Interviewer: How does a small helical protein grip a surface that mixes charged side chains, greasy patches and exposed backbone? That is the problem posed by this site on an ADF-H domain-containing protein from Gastropoda.

The target is: MSSGVGVDDQCIQAFMEIKMHHRYLYIIYKVSDDLKSIVIDEIGGRDRNYADFVNKLKAAENMKQCRYGVYDVQFLQEQVPQERLVFFLWSPEVASVRQKMVYSSSKAAFRLQLKGITTEMQCNDDGDLAVSNVLERCSRKYTFSPPI

The starting minibinder is: DINEILKKMIKALKKLKKEAGKSKKKSREILREFVRYMNFFMNDYVDEEENVDKKLLKELDKLMDEIIKAYKKADSELAKIIKRIAKRFRRRRQ

Co-folded model of the target and the binder:
Amino acid sequence: MSSGVGVDDQCIQAFMEIKMHHRYLYIIYKVSDDLKSIVIDEIGGRDRNYADFVNKLKAAENMKQCRYGVYDVQFLQEQVPQERLVFFLWSPEVASVRQKMVYSSSKAAFRLQLKGITTEMQCNDDGDLAVSNVLERCSRKYTFSPPI
Amino acid sequence: DINEILKKMIKALKKLKKEAGKSKKKSREILREFVRYMNFFMNDYVDEEENVDKKLLKELDKLMDEIIKAYKKADSELAKIIKRIAKRFRRRRQ
Repeated sequence: MSSGVGVDDQCIQAFMEIKMHHRYLYIIYKVSDDLKSIVIDEIGGRDRNYADFVNKLKAAENMKQCRYGVYDVQFLQEQVPQERLVFFLWSPEVASVRQKMVYSSSKAAFRLQLKGITTEMQCNDDGDLAVSNVLERCSRKYTFSPPI
Repeated sequence: DINEILKKMIKALKKLKKEAGKSKKKSREILREFVRYMNFFMNDYVDEEENVDKKLLKELDKLMDEIIKAYKKADSELAKIIKRIAKRFRRRRQ
């Protein structure tokens, strides 16, 4: 079901800069204060790291808000270098009911516009954001990914 | 566009071929770039197979064979990895 929340064109444009040009390390998205659109909250350059990404998500928790994120995860699988664009729903326990409902209901439609995402994480606390959990999810046989 | 991804794969393979016998570190970086685009290509291929430029795909296949040969002498470990990647790519398209 659509929440009626639109997606600002810059959200897709920035995603395509990661996908096609490897320009950024991550993007953090938010629903605007008037709850009408998904907009960019922050873009992380390739000089950033995962801790920077997590710290920005935690900043939203301090404001009792959710976020979406996309992070370009690099790892090795069977000696083959791999990269995965991982989609995050950051939905901390302290976020308001309205925040949680808007982000949950808007996720599927937004995800469809980010063609190339094959891995999704829903994270409610610091433990869910642990690097080991992200890497485990990336290394699984995918429910939708074709064999490599 | 799926053919743009395919062109980026070809460009990466051309760089990888030129790097054979030079920097092992740079060769691995280029290989990561290739595998990244290959994963996007395979994901899009499920829905867009009929849109693929067959000439580009044929050029890609030829380049993979040339690169495997070039790396057998230059870096046998990397040649095995490239061969495994090529095998997976070709099986997925059949």

Designer: The structures and outcomes here are unverified predictions, computed rather than measured. The binder's second helix makes most contacts, spanning the target's helical I18 to H21, its strand residues V80 to L85, and a loop around G116. Each variant is compared with the working design, the best so far.

Interviewer: Assess whether R36S+F40L damages binding.

Designer: It does; predicted binding suffers badly. Binder R36 hydrogen-bonds to the backbone of target I18 and K19 and forms salt bridges with D72 and E83. Binder F40 rests against target K19, L85 and G116. With both shortened, no reliable placement emerges, perhaps because they reach too little of this surface.

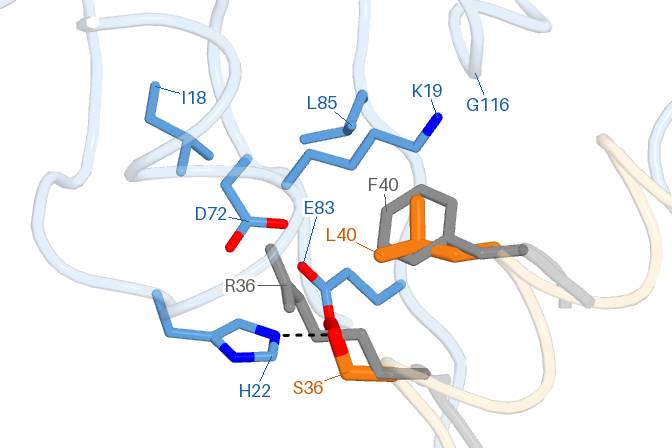
R36S+F40L near target K19, E83 and L85, with old side chains gray, new ones orange and target residues blue. Only one of the repeated predictions is pictured each time, with dashes for its possible hydrogen bonds; the text goes by what most predictions agree on, which may be fewer bonds.

Interviewer: Does R32H+R88F make this a weaker binder?

Designer: Yes, weaker in the prediction. Binder R32 lies against target P81 and E83, while binder R88 only grazes target V80. The variant's position is uncertain. Histidine may be too short, but either edit could be responsible.

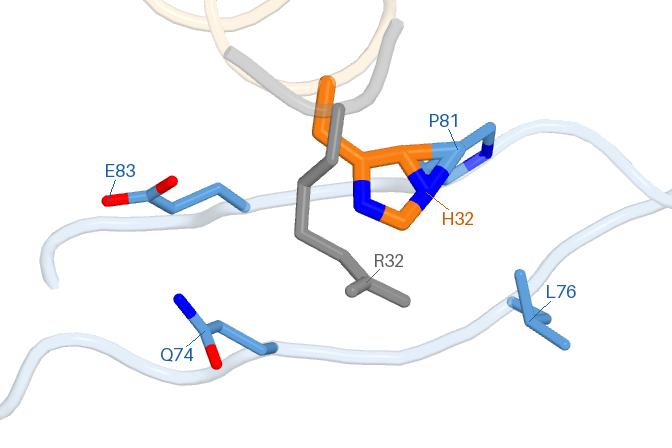
R32H beside target Q74, P81 and E83.

Interviewer: Evaluate the effect of V35F+R36E on affinity.

Designer: Predicted affinity drops sharply, with no dependable binding arrangement. Glutamate puts a negative charge where arginine pairs with target D72 and E83, so repulsion is plausible. Phenylalanine may also crowd target V80 to Q82, which valine only brushes.

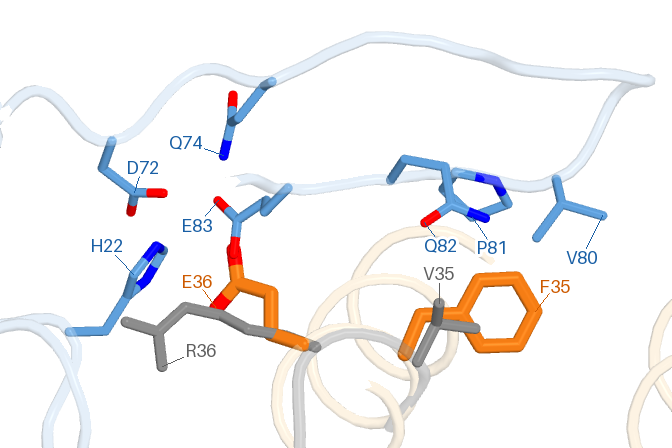
V35F+R36E laid onto the earlier design's pose, near target D72, P81 and E83.

Interviewer: Does R28M+R36Y weaken binding?

Designer: No, it is predicted to strengthen it. Binder M28 reaches target P81, where arginine had no lasting contact. Binder Y36 keeps the backbone hydrogen bonds to target I18 and K19 and adds contact with L85. Position 36 gives up its salt bridges, and those from binder D44 and E48 go too, but binder R32 gains one with target E83. Better packing may outweigh the losses, though neither edit can claim sole credit. This becomes the working design.

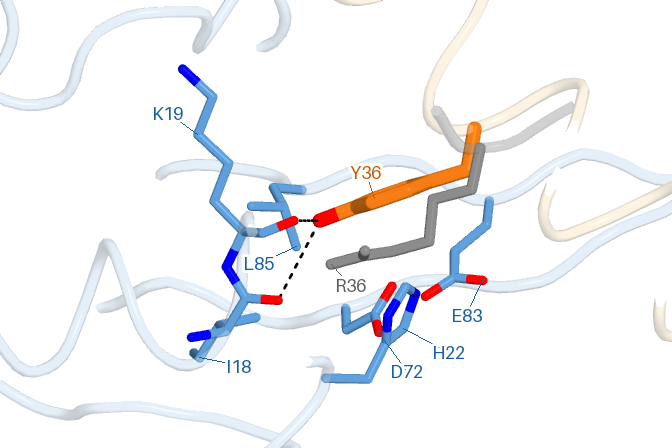
R36Y among target I18, K19, H22, E83 and L85.

Interviewer: Assess whether L31K+R92S harms binding.

Designer: It does; modelled binding suffers greatly, and the binder finds no trustworthy position. Binder L31 just skims target P81, and binder R92 has no steady contact. Lysine might suit that nonpolar spot poorly, but these contacts don't explain so large a loss.

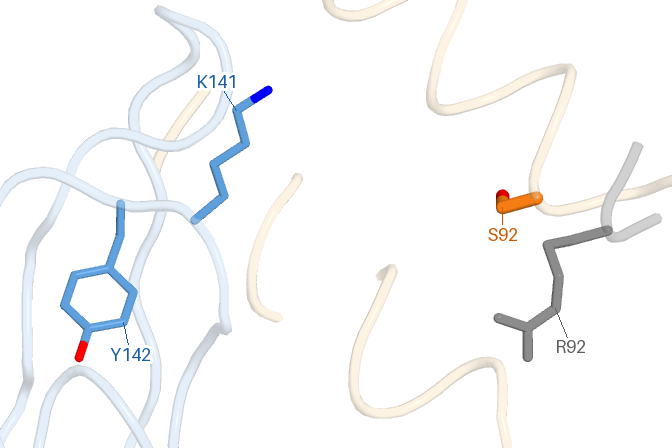
R92S near target K141 and Y142.

Interviewer: Does R32K make the binder weaker?

Designer: Yes, it is expected to. Arginine lies across target Q74, P81, Q82 and E83, forming a salt bridge with the last. Lysine keeps P81 and hydrogen-bonds to Q74 but loses the rest, although binder E48 regains target K115. Since the charge is unchanged, arginine's reach and flat, branched tip probably matter.

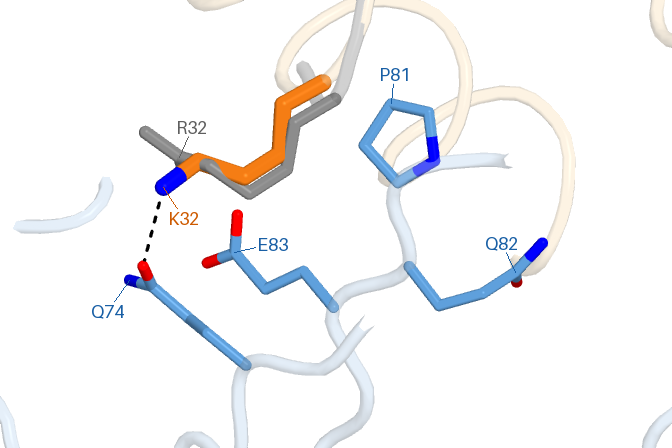
R32K with target Q74, P81, Q82 and E83.

Interviewer: Evaluate the effect of V35L+R92W.

Designer: There is no discernible effect on predicted affinity. Binder V35 sits against target V80, whereas leucine only brushes that strand, and position 92 still has no stable contact. The binder shifts, bringing its M38, M42 and R88 onto target F144 while losing links to E78, V80 and Q82. The exchange seems even, and the edits are not kept.

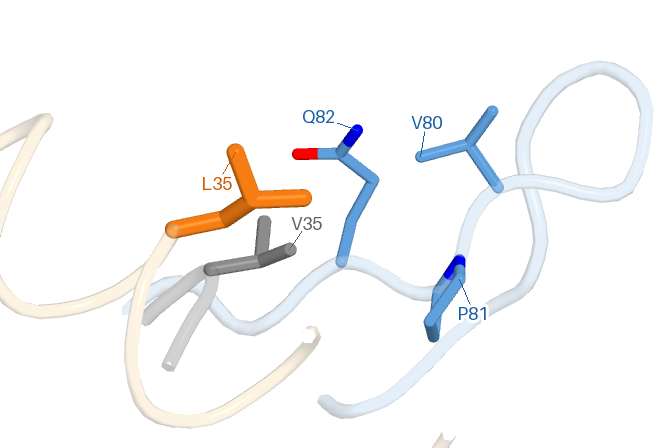
V35L beside target V80, P81 and Q82.

Interviewer: Does Y37Q weaken binding?

Designer: Yes, severely, according to the prediction. Binder Y37 hydrogen-bonds to the backbone of target M20 and leans on H22. Glutamine hardly reaches either, and new contacts from binder E4 and E33 don't compensate. The long, rigid ring probably holds tyrosine's hydroxyl where the backbone can accept its hydrogen bond.

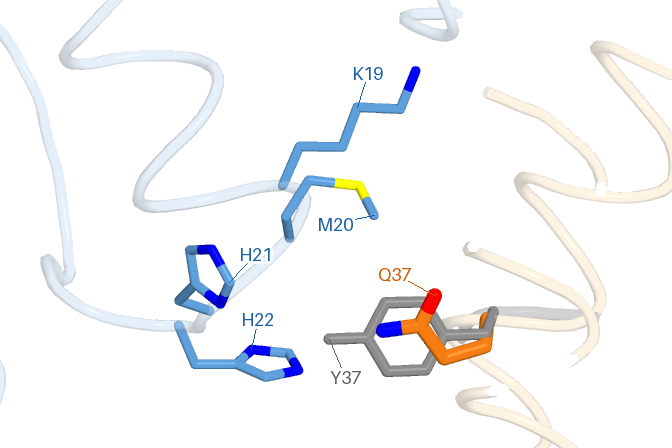
Y37Q near target K19, M20 and H22.

Interviewer: Assess whether S27A+V35N damages binding.

Designer: It doesn't; predicted binding improves. Binder N35 trades valine's contact with target V80 for a hydrogen bond to the backbone of P81. Position 27 has no steady contact either way, though alanine may stabilize the helix. The new bond is an attractive explanation, but the edits come together. Both enter the working design.

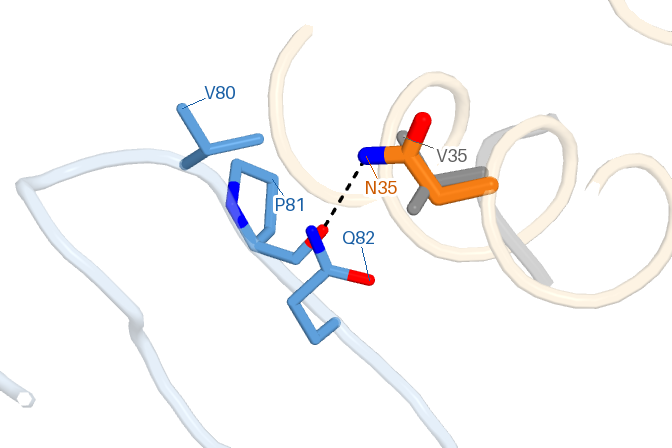
V35N beside target V80, P81 and Q82.

Interviewer: Does N43M+R84E make it a weaker binder?

Designer: Yes, the computed binding is weaker. Binder M43 settles against target G116 and T118, which asparagine only grazes. However, binder R84 donates a hydrogen bond to the backbone of target E78, and glutamate cannot. That loss may outweigh the added packing.

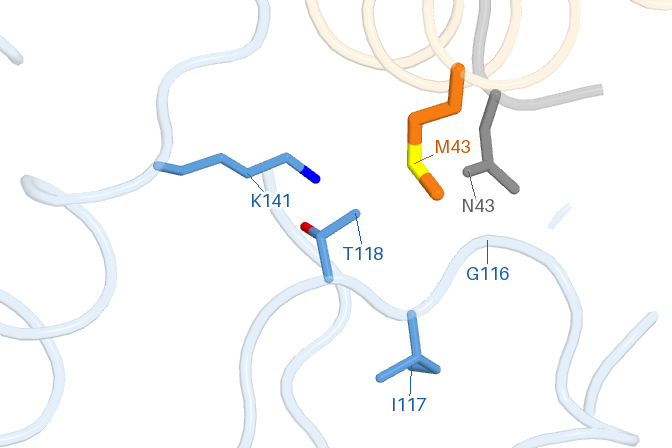
N43M near target G116 and T118.

Interviewer: Evaluate the effect of K8Y+I81H on affinity.

Designer: Predicted affinity decreases. Binder Y8 still touches target M20, but swaps lysine's bond to that residue's backbone for one to H21. Binder H81 presses on target V80 more than isoleucine does, while binder R84 and I85 lose target E78 and V80. Binder D44 regains its salt bridge with target K19, yet the lost backbone bonds may count for more.

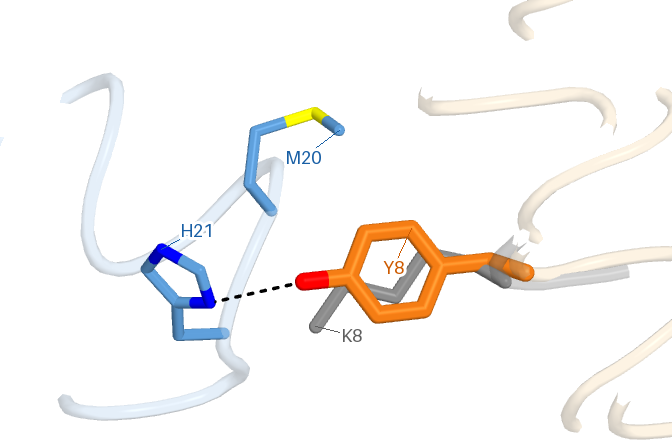
K8Y with target M20 and H21.

Interviewer: Does Y37I+F40W weaken binding?

Designer: Yes, greatly, in the model, and no credible placement remains. Isoleucine's side chain cannot make binder Y37's hydrogen bonds to target M20 and H22. Tryptophan may also be too bulky for the space by target K19, L85 and G116, but its effect cannot be separated.

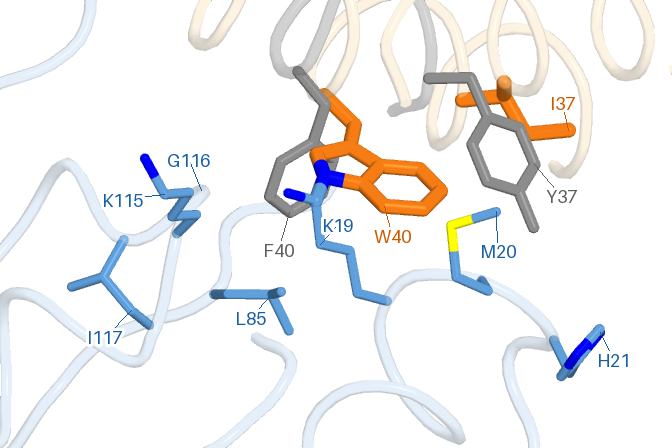
Y37I+F40W near target K19, M20, L85 and G116.

Interviewer: Assess whether Y36W+F40A hurts binding.

Designer: It does; predicted binding suffers heavily, and the binder's position is again unresolved. Tryptophan lacks the hydroxyl that binder Y36 offers to the target's I18 and K19 backbone, and alanine removes binder F40's ring. Both original side chains touch target K19 and L85, so the edits plausibly disrupt one shared patch.

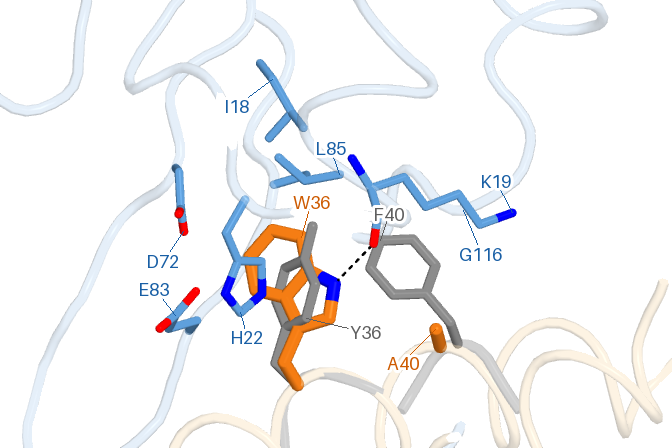
Y36W+F40A near target I18, K19, L85 and G116.

Interviewer: Does N35H make the binder weaker?

Designer: Yes, the prediction is weaker binding. Histidine rests against target Q82 but loses asparagine's hydrogen bond to the backbone of P81. This single edit supports the idea that the small amide fits that backbone particularly well.

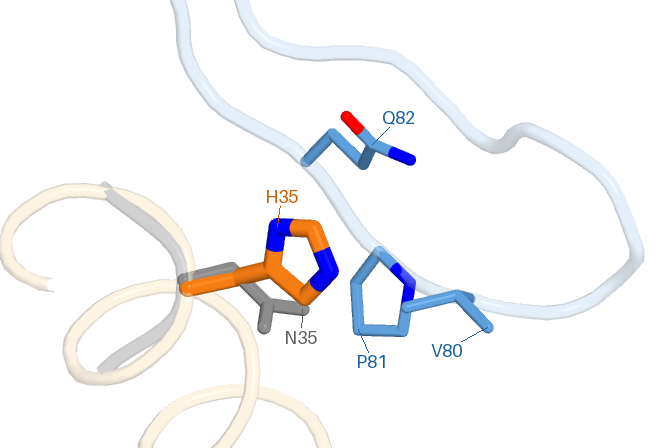
N35H beside target V80, P81 and Q82.

Interviewer: Evaluate the effect of I30A.

Designer: Predicted affinity increases, and the edit joins the working design. Neither side chain has steady contact with the target. Elsewhere, binder L31 gains target P81 and binder E33 takes over H22 from binder Y37, while binder I5 loses target M20. The helix may settle differently, but the contacts give no clear cause.

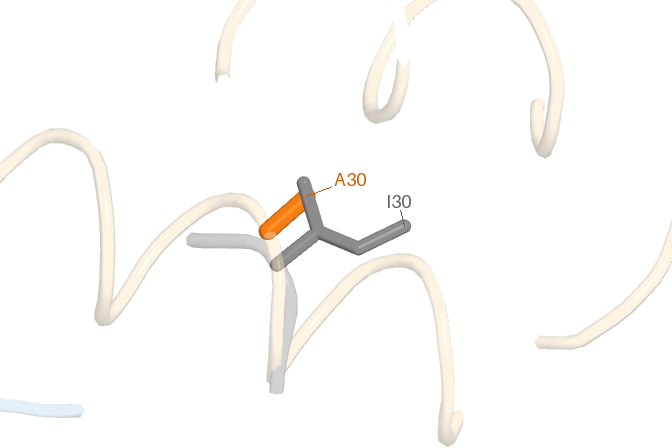
I30A, with no target residue close enough to be drawn.

Interviewer: Does N35H+F40I weaken binding?

Designer: Yes, it is predicted to weaken it greatly. Binder H35 bonds to target Q82 instead of the P81 backbone. Binder I40 keeps target K19 and G116 but misses L85, and binder L31 and R32 lose contacts along the target's strand. Either edit could contribute.

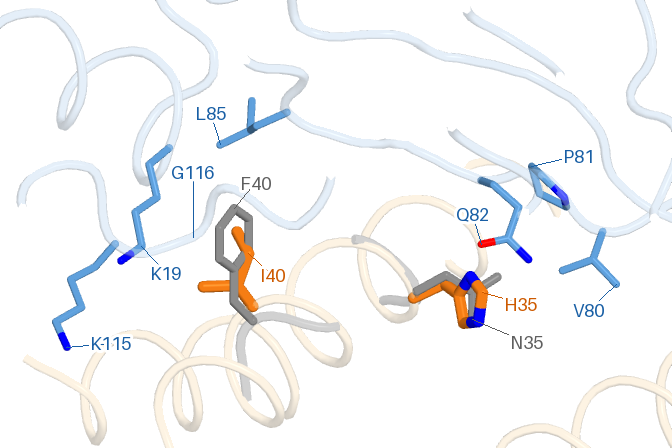
N35H+F40I near target K19, P81, Q82 and L85.

Interviewer: Assess whether N35H alone damages binding, now that I30A is present.

Designer: It does; expected binding suffers badly, more than before. The bond to the target's P81 backbone goes again, and binder Y36 loses its bond to target I18. Histidine may therefore disturb its neighbor too. Because it causes a large loss alone, the previous result cannot be pinned on F40I.

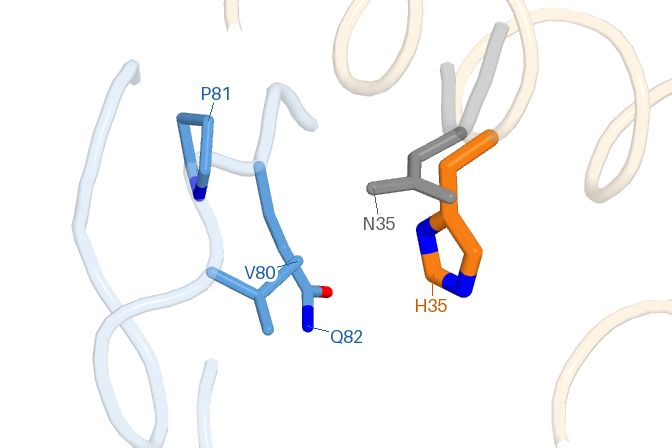
N35H with target V80, P81 and Q82.

Interviewer: Does E33L+N39Y make this a weaker binder?

Designer: No, predicted binding is about unchanged. Leucine removes a negative charge near target E83 but gives up binder E33's hydrogen bond to target H22. Binder Y39, replacing a loosely engaged asparagine, meets target R84 and F144 and hydrogen-bonds to T118. Meanwhile, binder Y37 loses its bond to target K19 and its packing against M20. Gains and losses seem to cancel, so the working design stays.

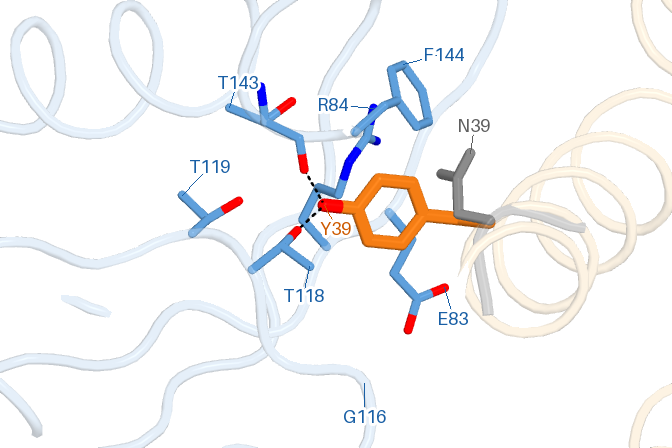
N39Y near target R84, T118 and F144.

Interviewer: Which design comes out best overall?

Designer: The one carrying S27A+R28M+I30A+V35N+R36Y. It is predicted to bind far better than the start, with a confidently modelled interface.

Its sequence is: DINEILKKMIKALKKLKKEAGKSKKKAMEALREFNYYMNFFMNDYVDEEENVDKKLLKELDKLMDEIIKAYKKADSELAKIIKRIAKRFRRRRQ

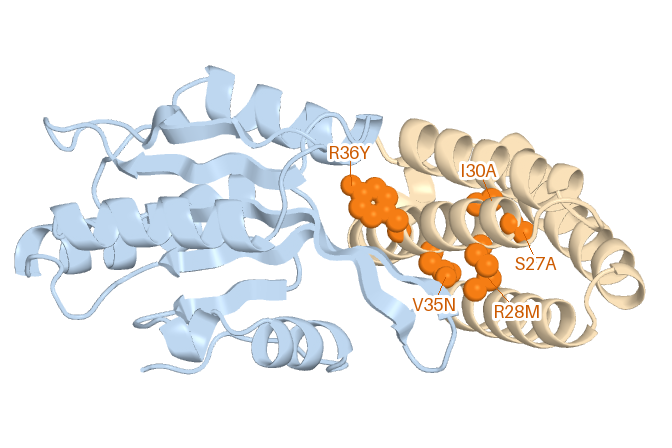
The whole final complex, with the target pale blue, the binder pale orange and side chains that differ from the start as orange spheres.

Interviewer: What does this target want from a binder?

Designer: The predictions favor hydrogen bonds to its exposed backbone, surrounded by close packing. Binder Y36 and Y37 supply these along target I18 to M20, binder K8 also reaches M20, and the small amide of binder N35 meets the backbone of target P81. Binder M28 and L31 give that proline nonpolar company, while binder R32 spans the strand and pairs with target E83. Binder F40 covers target K19, L85 and G116. Every variant replacing it fares much worse, though always with a second edit.

Single edits argue against lysine at binder position 32, histidine at 35 and glutamine at 37, and favor alanine at 30, away from the interface. Paired edits suggest avoiding serine, glutamate or tryptophan at 36 and lysine at 31. Extra bulk or additional salt bridges are not enough in themselves: the favored side chains have the length and shape to pack while keeping those backbone bonds.